Nanobody mutations against a DUF2147 domain-containing protein

The target is a DUF2147 domain-containing protein from Alphaproteobacteria.

Target sequence: MKPCSLPIAAASLLALCWPAAASAEPYYGLWRNPKDSVRVRTHPCGARLCGTVEWANDKAKADAREGGTENLVGTELFRDFRPGKNDIWRGKVFVPDMNKTFSGTLTVTDGGGTLRARGCLFAGVGCKSQYWTRIDEAAPR

Starting nanobody, numbered sequentially rather than by an antibody scheme: QLQLVESGGGLVQAGGSMRLSCAASRNIYDYLVGWHRQAPGKQRELVAKIFFEITIYADSVKGRFTISRDNTKNTVYLQMNSLKVEDTAVYYCAARELFDSNKYWGQGTQVTVSS

Here is the predicted structure of the unmutated complex.
């Protein structure tokens, strides 16, 4: 009998009970790629998860420009990720160097320290994984 | 270390065809591989690049050049058709991992297009 009901008062209570951000919390943060040439902030984008370049070195910026991306910082690399089976998030990965968007997955592992980003050209063909490392923002280093 | 060796260059008449090869010392199918060229007195410029099956071409070569690869031979090719005198340059193969700023370069191969 009890209403989950509170759909009317719900605006406040439902937001407290079911924040999309809470279910995606291990996925939020700042991540560096293996060579620390690009750093991506993962963040909510509506009900989805996205990742935007917050910093890149000069060579990464030049490689992106060669591929047609003039402003790498501020570019969304991880686009519209949704939770899928087995806590694997699915969405699109933009590759600036080739000006192409691939189907991709994100998985957080190692107790929250590693973000596995996998992109595939077609349904399991032409796949590559990269393992991004969380940057601890609470520490000075 | 990854080694790249270009071959297939030489002299060709304008309007002709030539195929360049870039043989890698190990598997590079998940590398971003590109052909670059440098004409005398000019800066090195991108000609074509391939990542898995995705290709990008410089505007000056679109429709005339085709980049491809044979993963069983760790080799990337540049098929050059309808060659022009302006295509005369040293052609270099380069490979790198995605988001890695370090490129591996071959020694280059001369392509000379005579009128």
């Amino acid at each position: 009998m009890k209403p989950c009901s509170l759909p009317i008062a719900a605006a406040s209570l439902l937001a407290l009970c079911w924040p999309a951000a809470a279910s995606a919390e291990p996925y939020y943060g700042l991540w560096r790629n293996p060579k620390d040439s690009v750093r991506v902030r993962t963040h909510p984008c509506g009900a989805r998860l996205c990742g935007t370049v917050e910093w890149a070195n000069d060579k990464a910026k030049a490689d992106a420009r060669e591929g047609g991306t003039e402003n790498l910082v501020g570019t969304e690399l991880f686009r519209d990720f949704r939770p899928g089976k087995n806590d694997i998030w699915r969405g699109k990965v933009f590759v600036p160097d080739m000006n192409k968007t691939f189907s991709g997955t994100l998985t957080v592992t190692d107790g929250g320290g590693t973000l596995r980003a996998r992109g595939c050209l077609f349904a399991g063909v032409g796949c590559k994984s990269q393992y991004w490392t969380r940057i601890d923002e609470a520490a000075p280093r | 270390q990854l080694q790249l060796v270009e071959s297939g260059g030489g002299l060709v008449q304008a309007g002709g065809s030539m195929r360049l090869s870039c043989a890698a010392s190990r598997n590079i199918y998940d590398y971003l591989v590109g052909w670059h060229r440098q004409a005398p007195g000019k800066q090195r410029e991108l000609v074509a690049k391939i990542f898995f099956e995705i290709t990008i071409y410089a505007d000056s070569v679109k429709g005339r050049f085709t980049i491809s690869r044979d993963n069983t031979k760790n080799t990337v090719y540049l098929q050059m058709n309808s060659l022009k005198v302006e295509d005369t340059a040293v052609y270099y193969c380069a490979a790198r991992e995605l988001f890695d700023s370090n490129k591996y370069w071959g020694q280059g191969t001369q392509v000379t297009v005579s009128s």

Every structure and every effect on binding described here is a computational prediction, not a measurement.

The L32I mutant, in the binder's CDR1, is predicted to be advantageous over the starting design. Leu32 rests against the target's Met98, whereas Ile32 rests against the neighbouring Asp97. The two side chains are equal in size and similarly hydrophobic, so the gain probably comes from shape, with a branch nearer the backbone fitting this target loop better. This mutant becomes the incumbent, the design on which further mutations are made.

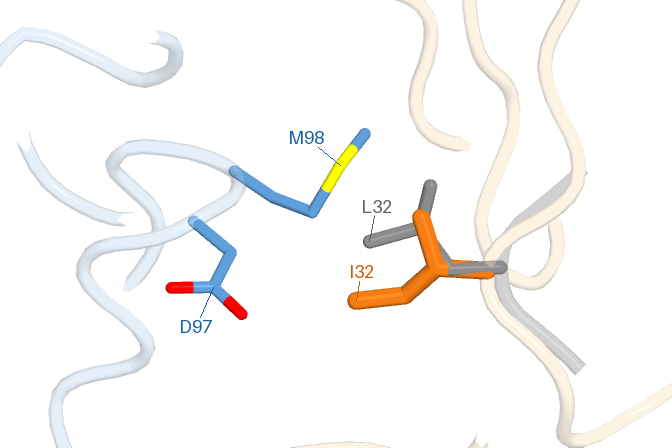
L32I beside target Asp97 and Met98, with the old side chain in gray, the new one in orange and the target's residues in blue. Throughout, dashed lines are the polar contacts of just the one model drawn; the text counts only contacts that most of the models share.

I56Y, in CDR2, is about as likely to bind as the incumbent, by the model. Ile56 lies against target Met98; the tyrosine instead hydrogen-bonds to the backbone of target Glu66 and touches Gly67. Elsewhere, binder Leu98 loses contact with target Lys128. The gains and losses appear to cancel, and Ile56 stays.

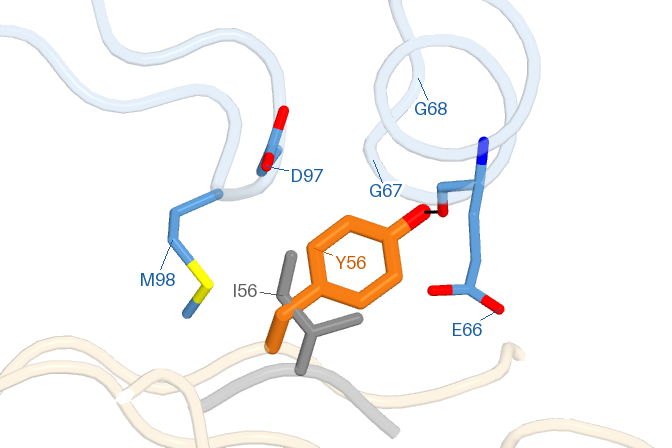
I56Y with target Glu66, Gly67, Asp97 and Met98.

In CDR3, F99R is predicted to be damaging. Phe99 sits against target Pro96 and Trp132, while its backbone hydrogen-bonds to target Asn33 and Ser37. Arginine retains only the bond to Ser37. A flexible, charged side chain is probably a poor substitute for a flat ring against this proline and tryptophan, and the mutation is dropped.

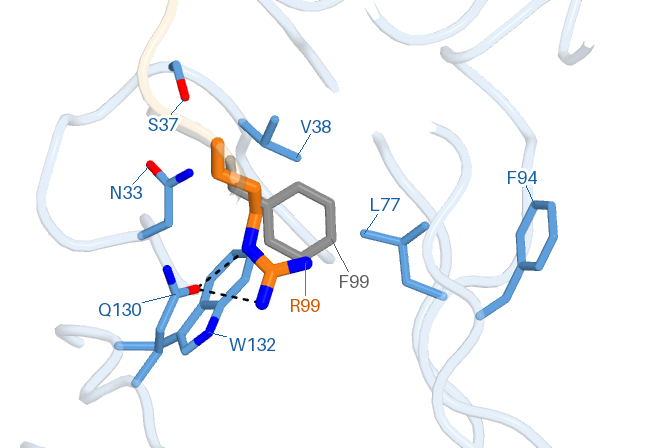
F99R among target Asn33, Ser37, Val38 and Trp132.

F99Y, at the same position, makes the nanobody more likely to bind, by the model. Tyrosine preserves the contacts with target Pro96 and Trp132 and the backbone bond to Ser37, and it reaches Val38, although the bond to Asn33 is lost. Binder Leu98 also comes against target Asp97. Together with the arginine result, this suggests a site that suits an aromatic ring and has room for a slightly longer one. F99Y joins L32I in the incumbent.

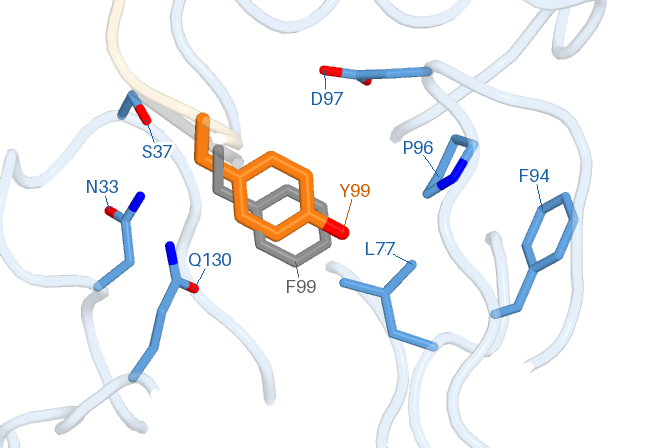
F99Y among target Asn33, Ser37, Leu77 and Pro96.

The CDR1 mutation D30G is predicted to be severely damaging. Asp30 forms a salt bridge with target Lys128, which glycine hardly reaches. In the binder's CDR2, Phe51 also loses target Lys128 and Phe52 loses target Phe102. The charge pair may both attract the target and hold the lysine where the binder can fit around it. Asp30 is kept.

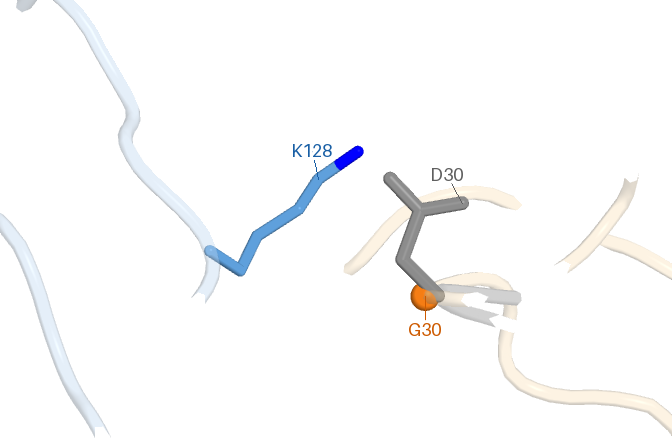
D30G next to target Lys128.

E53L, in CDR2, is predicted to be tolerated, with no clear change either way. Glu53 only grazes target Leu121, while leucine settles against both Leu121 and Phe122. The added hydrophobic contact looks suitable, and the contacts do not explain why it brings no benefit. The incumbent is unchanged.

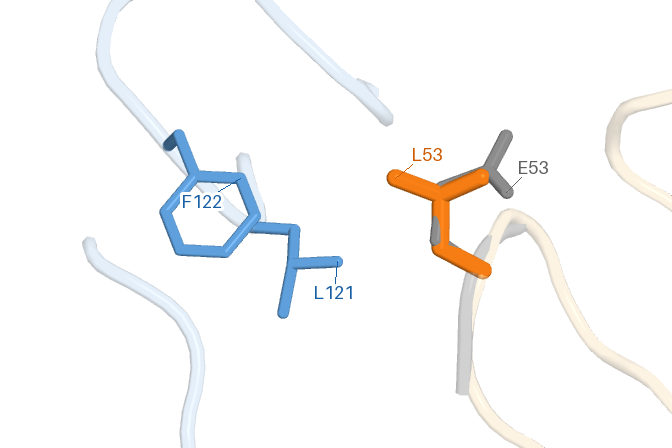
E53L beside target Leu121 and Phe122.

With K49G, also in CDR2, the nanobody is far less likely to bind, by the model. Lys49 forms a salt bridge with target Glu66, hydrogen-bonds to the backbone of target Asp97, and lays its chain along Glu66 and Met98. Glycine leaves only a faint contact with Met98. Binder Phe51 gains target Val95, but binder Leu98 loses target Asp97. The lysine probably matters because its length and charge let it engage a target helix and a target loop at once. It is retained.

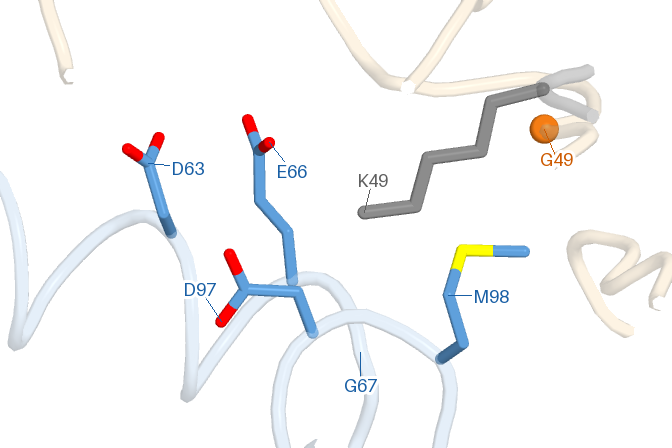
K49G with target Asp63, Glu66, Asp97 and Met98.

The CDR3 double mutant S101I+K103Y is predicted to be strongly damaging. Ser101 touches target Lys59, whereas Ile101 meets target Val38, Ala60 and Leu72. Lys103 sits near the like charge of target Lys59, whereas Tyr103 bonds through its backbone to target Lys59 and Asp63, leans on Asp63 and hydrogen-bonds to Asp97. These contacts come with a shift of the whole binder, in which its Leu46 and Lys49 lose target Glu66, salt bridge included. Binder Arg44 pairs with that glutamate instead, and binder Ile32 and Lys49 pick up target Met98 and the Gly67 backbone, respectively. The shift may cost more than the new contacts return, but neither mutation can be blamed alone. Both are dropped.

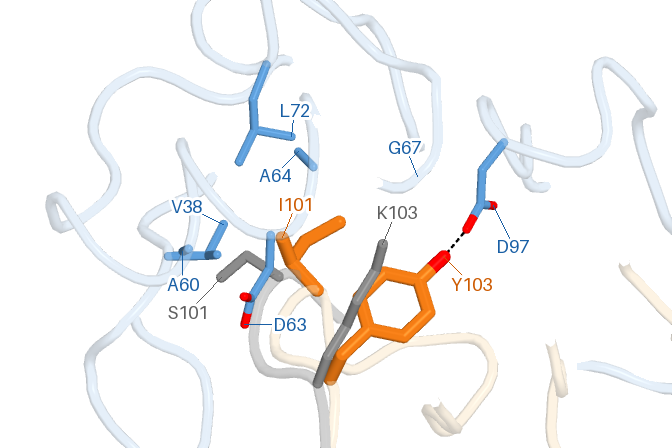
S101I+K103Y, with the old binder laid onto the new pose, near target Val38, Ala60, Asp63, Leu72 and Asp97.

D30W leaves the binder much less likely to bind than the incumbent, by the model. Tryptophan spreads over target Leu121, Gly126, Cys127 and Lys128 but cannot form the salt bridge. Some contacts appear elsewhere, including binder Tyr99 with target Leu77, while binder Lys49, Phe51 and Phe52 lose their close fit to target Glu66, Lys128 and Gly126, respectively. Covering more surface apparently does not make up for losing the negative charge, and Asp30 stays.

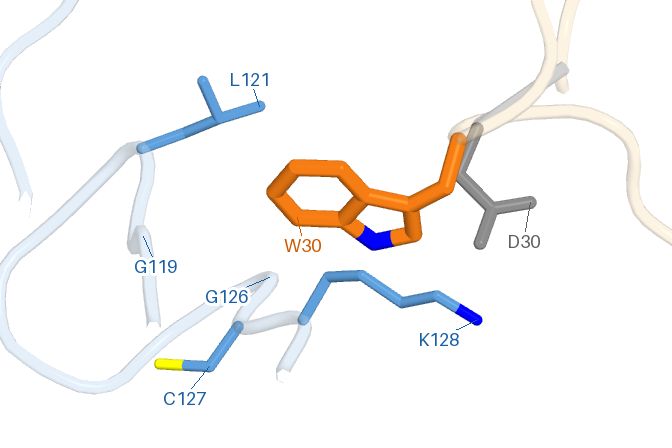
D30W with target Leu121, Gly126, Cys127 and Lys128.

D30W+L98N, spanning CDR1 and CDR3, is predicted to be highly damaging. In the incumbent, Asp30 pairs with target Lys128, and Leu98 lies against target Val95 and Asp97 with a backbone hydrogen bond to Gln130. The mutant cannot be placed reliably on the target, so its contacts are unknown. Since D30W alone carries a large predicted cost, the result says little about L98N. Neither is carried forward.

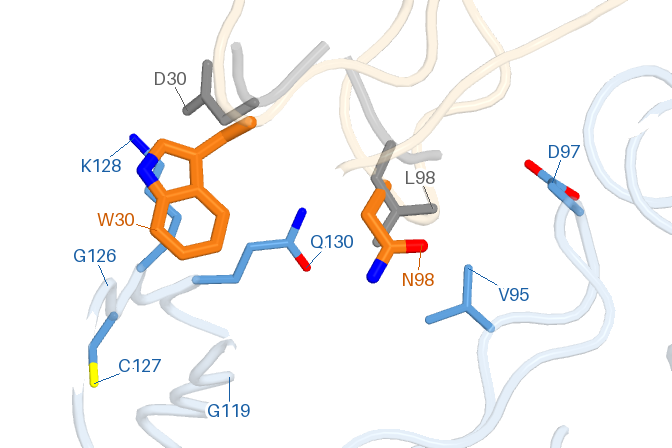
D30W+L98N with target Val95, Asp97, Lys128 and Gln130.

By the model, D30S+R96K is far less likely to bind. Ser30 still touches target Lys128, but without a salt bridge. In CDR3, Lys96 keeps the arginine's salt bridges to target Asp63 and Asp97, though it no longer lies closely against Asp63. Among other rearrangements, binder Phe51 and Phe52 lose the same contacts as in D30G. The missing charge at position 30 is a plausible cause, but a contribution from R96K cannot be excluded. The incumbent stands.

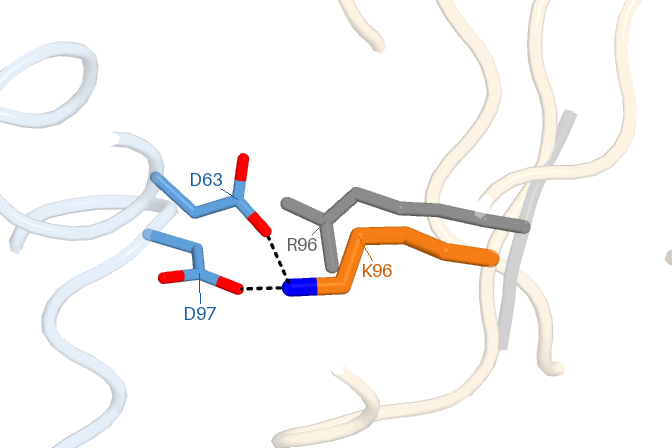
The R96K mutation with target Asp63 and Asp97.

I32H+F52Y, in CDR1 and CDR2, is predicted to be severely damaging. Ile32 contacts target Asp97, and Phe52 lies across target Phe102, Gly126, Cys127 and Lys128. No dependable arrangement of the mutant complex emerges, so there are no new contacts to compare. Both mutations add polar groups to nonpolar side chains at the interface, which could be costly, but their effects cannot be separated. Both are discarded.

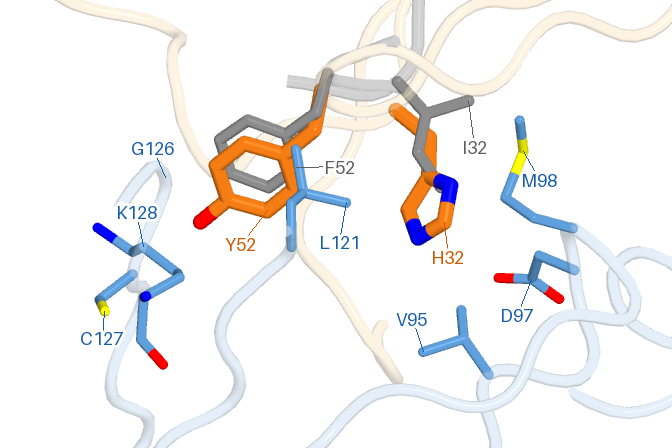
I32H+F52Y with target Asp97, Met98, Gly126, Cys127 and Lys128.

I54V+R96Y, in CDR2 and CDR3, is predicted to be advantageous. The smaller Val54 touches the same target residues as isoleucine: Met98, Lys100, Phe102 and Leu121. Tyr96 gives up the arginine's salt bridges to target Asp63 and Asp97, but still rests on Asp63 and hydrogen-bonds to Asp97. Elsewhere, the binder's framework His36 gains a hydrogen bond to target Glu66, its Phe51 reaches target Val95 and its Tyr99 reaches target Leu77. A closer overall fit may outweigh the lost charge pairs, although neither mutation can be credited alone. Both enter the incumbent.

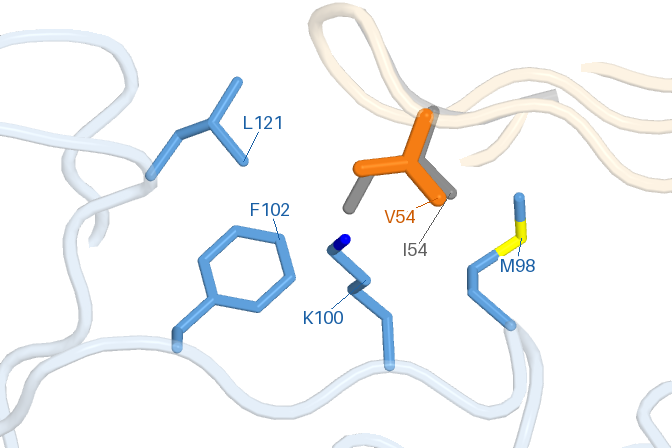
The I54V mutation among target Met98, Lys100, Phe102 and Leu121.

T55V, in CDR2, is neither more nor less likely to bind, by the model. Threonine and valine have similar shapes, and each only brushes target Met98. The hydroxyl seems to matter little at this marginal position, and Thr55 remains.

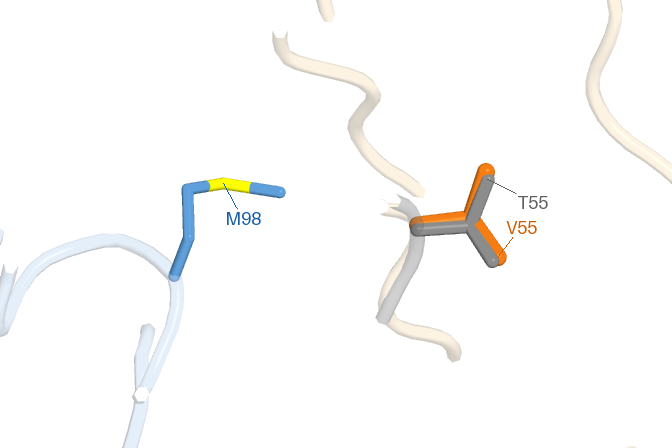
T55V near target Met98.

Back in CDR1, D30E is predicted to be tolerated, about level with the incumbent. Glutamate is longer than aspartate but keeps the salt bridge to target Lys128. Every tested mutant that removes this charge fares far worse, which suggests that the charge matters more than the exact length of the side chain. With no gain from the change, Asp30 is kept.

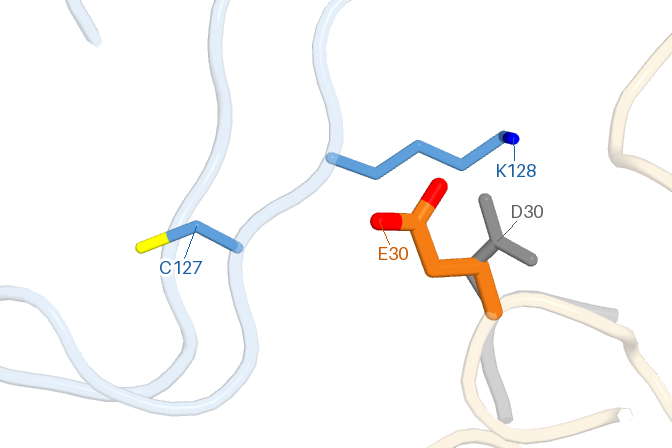
D30E beside target Cys127 and Lys128.

The charge reversal E53R leaves the nanobody about as likely to bind, by the model. Glu53 makes only glancing contact with target Leu121, and arginine does the same with Leu121 and Phe122, while binder Val54 loses target Phe102. Acidic, basic and hydrophobic residues all perform alike at position 53, so it probably contributes little. The incumbent does not change.

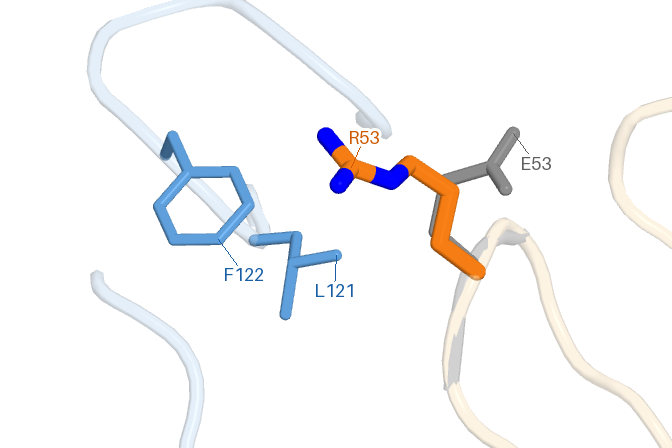
E53R beside target Leu121 and Phe122.

I56E, in CDR2, is predicted to be damaging. Glutamate lies against target Met98 just as isoleucine does, so the contacts alone do not explain the result. Since tyrosine is tolerated here, the likely problem is the negative charge, placed beside a hydrophobic methionine and in the vicinity of target Glu66 and Asp97. Ile56 is retained.

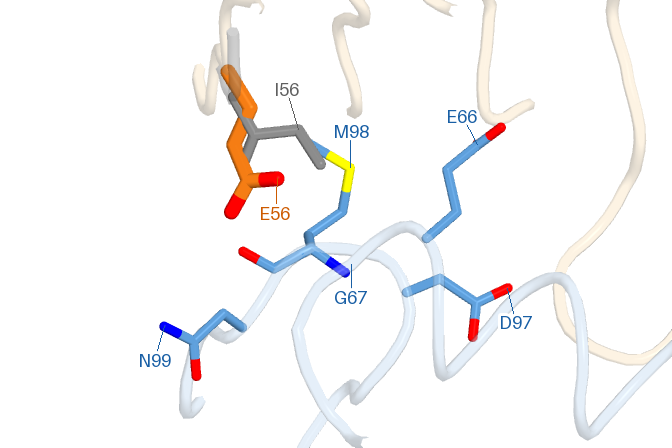
I56E with target Glu66, Asp97, Met98 and Asn99.

The best design overall is L32I+I54V+R96Y+F99Y. By the model, it is far more likely to bind than the starting nanobody, and its interface is predicted with confidence.

Final sequence: QLQLVESGGGLVQAGGSMRLSCAASRNIYDYIVGWHRQAPGKQRELVAKIFFEVTIYADSVKGRFTISRDNTKNTVYLQMNSLKVEDTAVYYCAAYELYDSNKYWGQGTQVTVSS

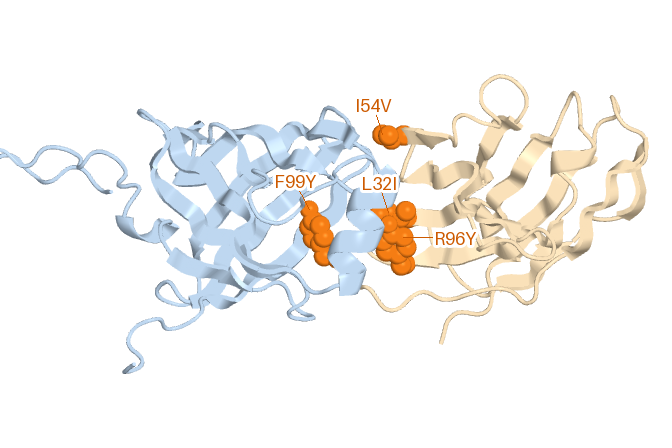
The whole final complex, with the target in pale blue, the binder in pale orange and the side chains of L32I+I54V+R96Y+F99Y as orange spheres.

Against this target, the predictions favor a binder with well-placed charged anchors. Binder position 30 needs an acidic side chain, either aspartate or glutamate, to pair with target Lys128, which binder Glu97 also engages in the final design. Binder Lys49 is worth preserving for its reach to target Glu66 and the Asp97 backbone, with the framework residues His36 and Leu46 meeting the same glutamate.

Around these anchors, the predictions favor hydrophobic and aromatic side chains. Binder Phe51, Phe52, Val54 and Ile56 together cover target Met98, Phe102, Leu121 and their neighbours, while binder Ile32 and Leu98 fit against target Asp97. Binder position 99 prefers an aromatic ring against target Pro96 and Trp132, with tyrosine the best of those tried. Binder position 96 need not be positive despite facing target Asp63 and Asp97, since tyrosine serves there, at least alongside Val54. Binder positions 53 and 55 accept the substitutions tried without benefiting from them.

The changes to avoid, by these predictions, are removing the acid at binder position 30, stripping the side chain from 49, and placing arginine at 99 or glutamate at 56, along with the pairs I32H+F52Y and S101I+K103Y. Extra contact is a poor guide by itself: the mutants that gain it while breaking the salt bridge at binder position 30 or 49 are predicted to be far less likely to bind.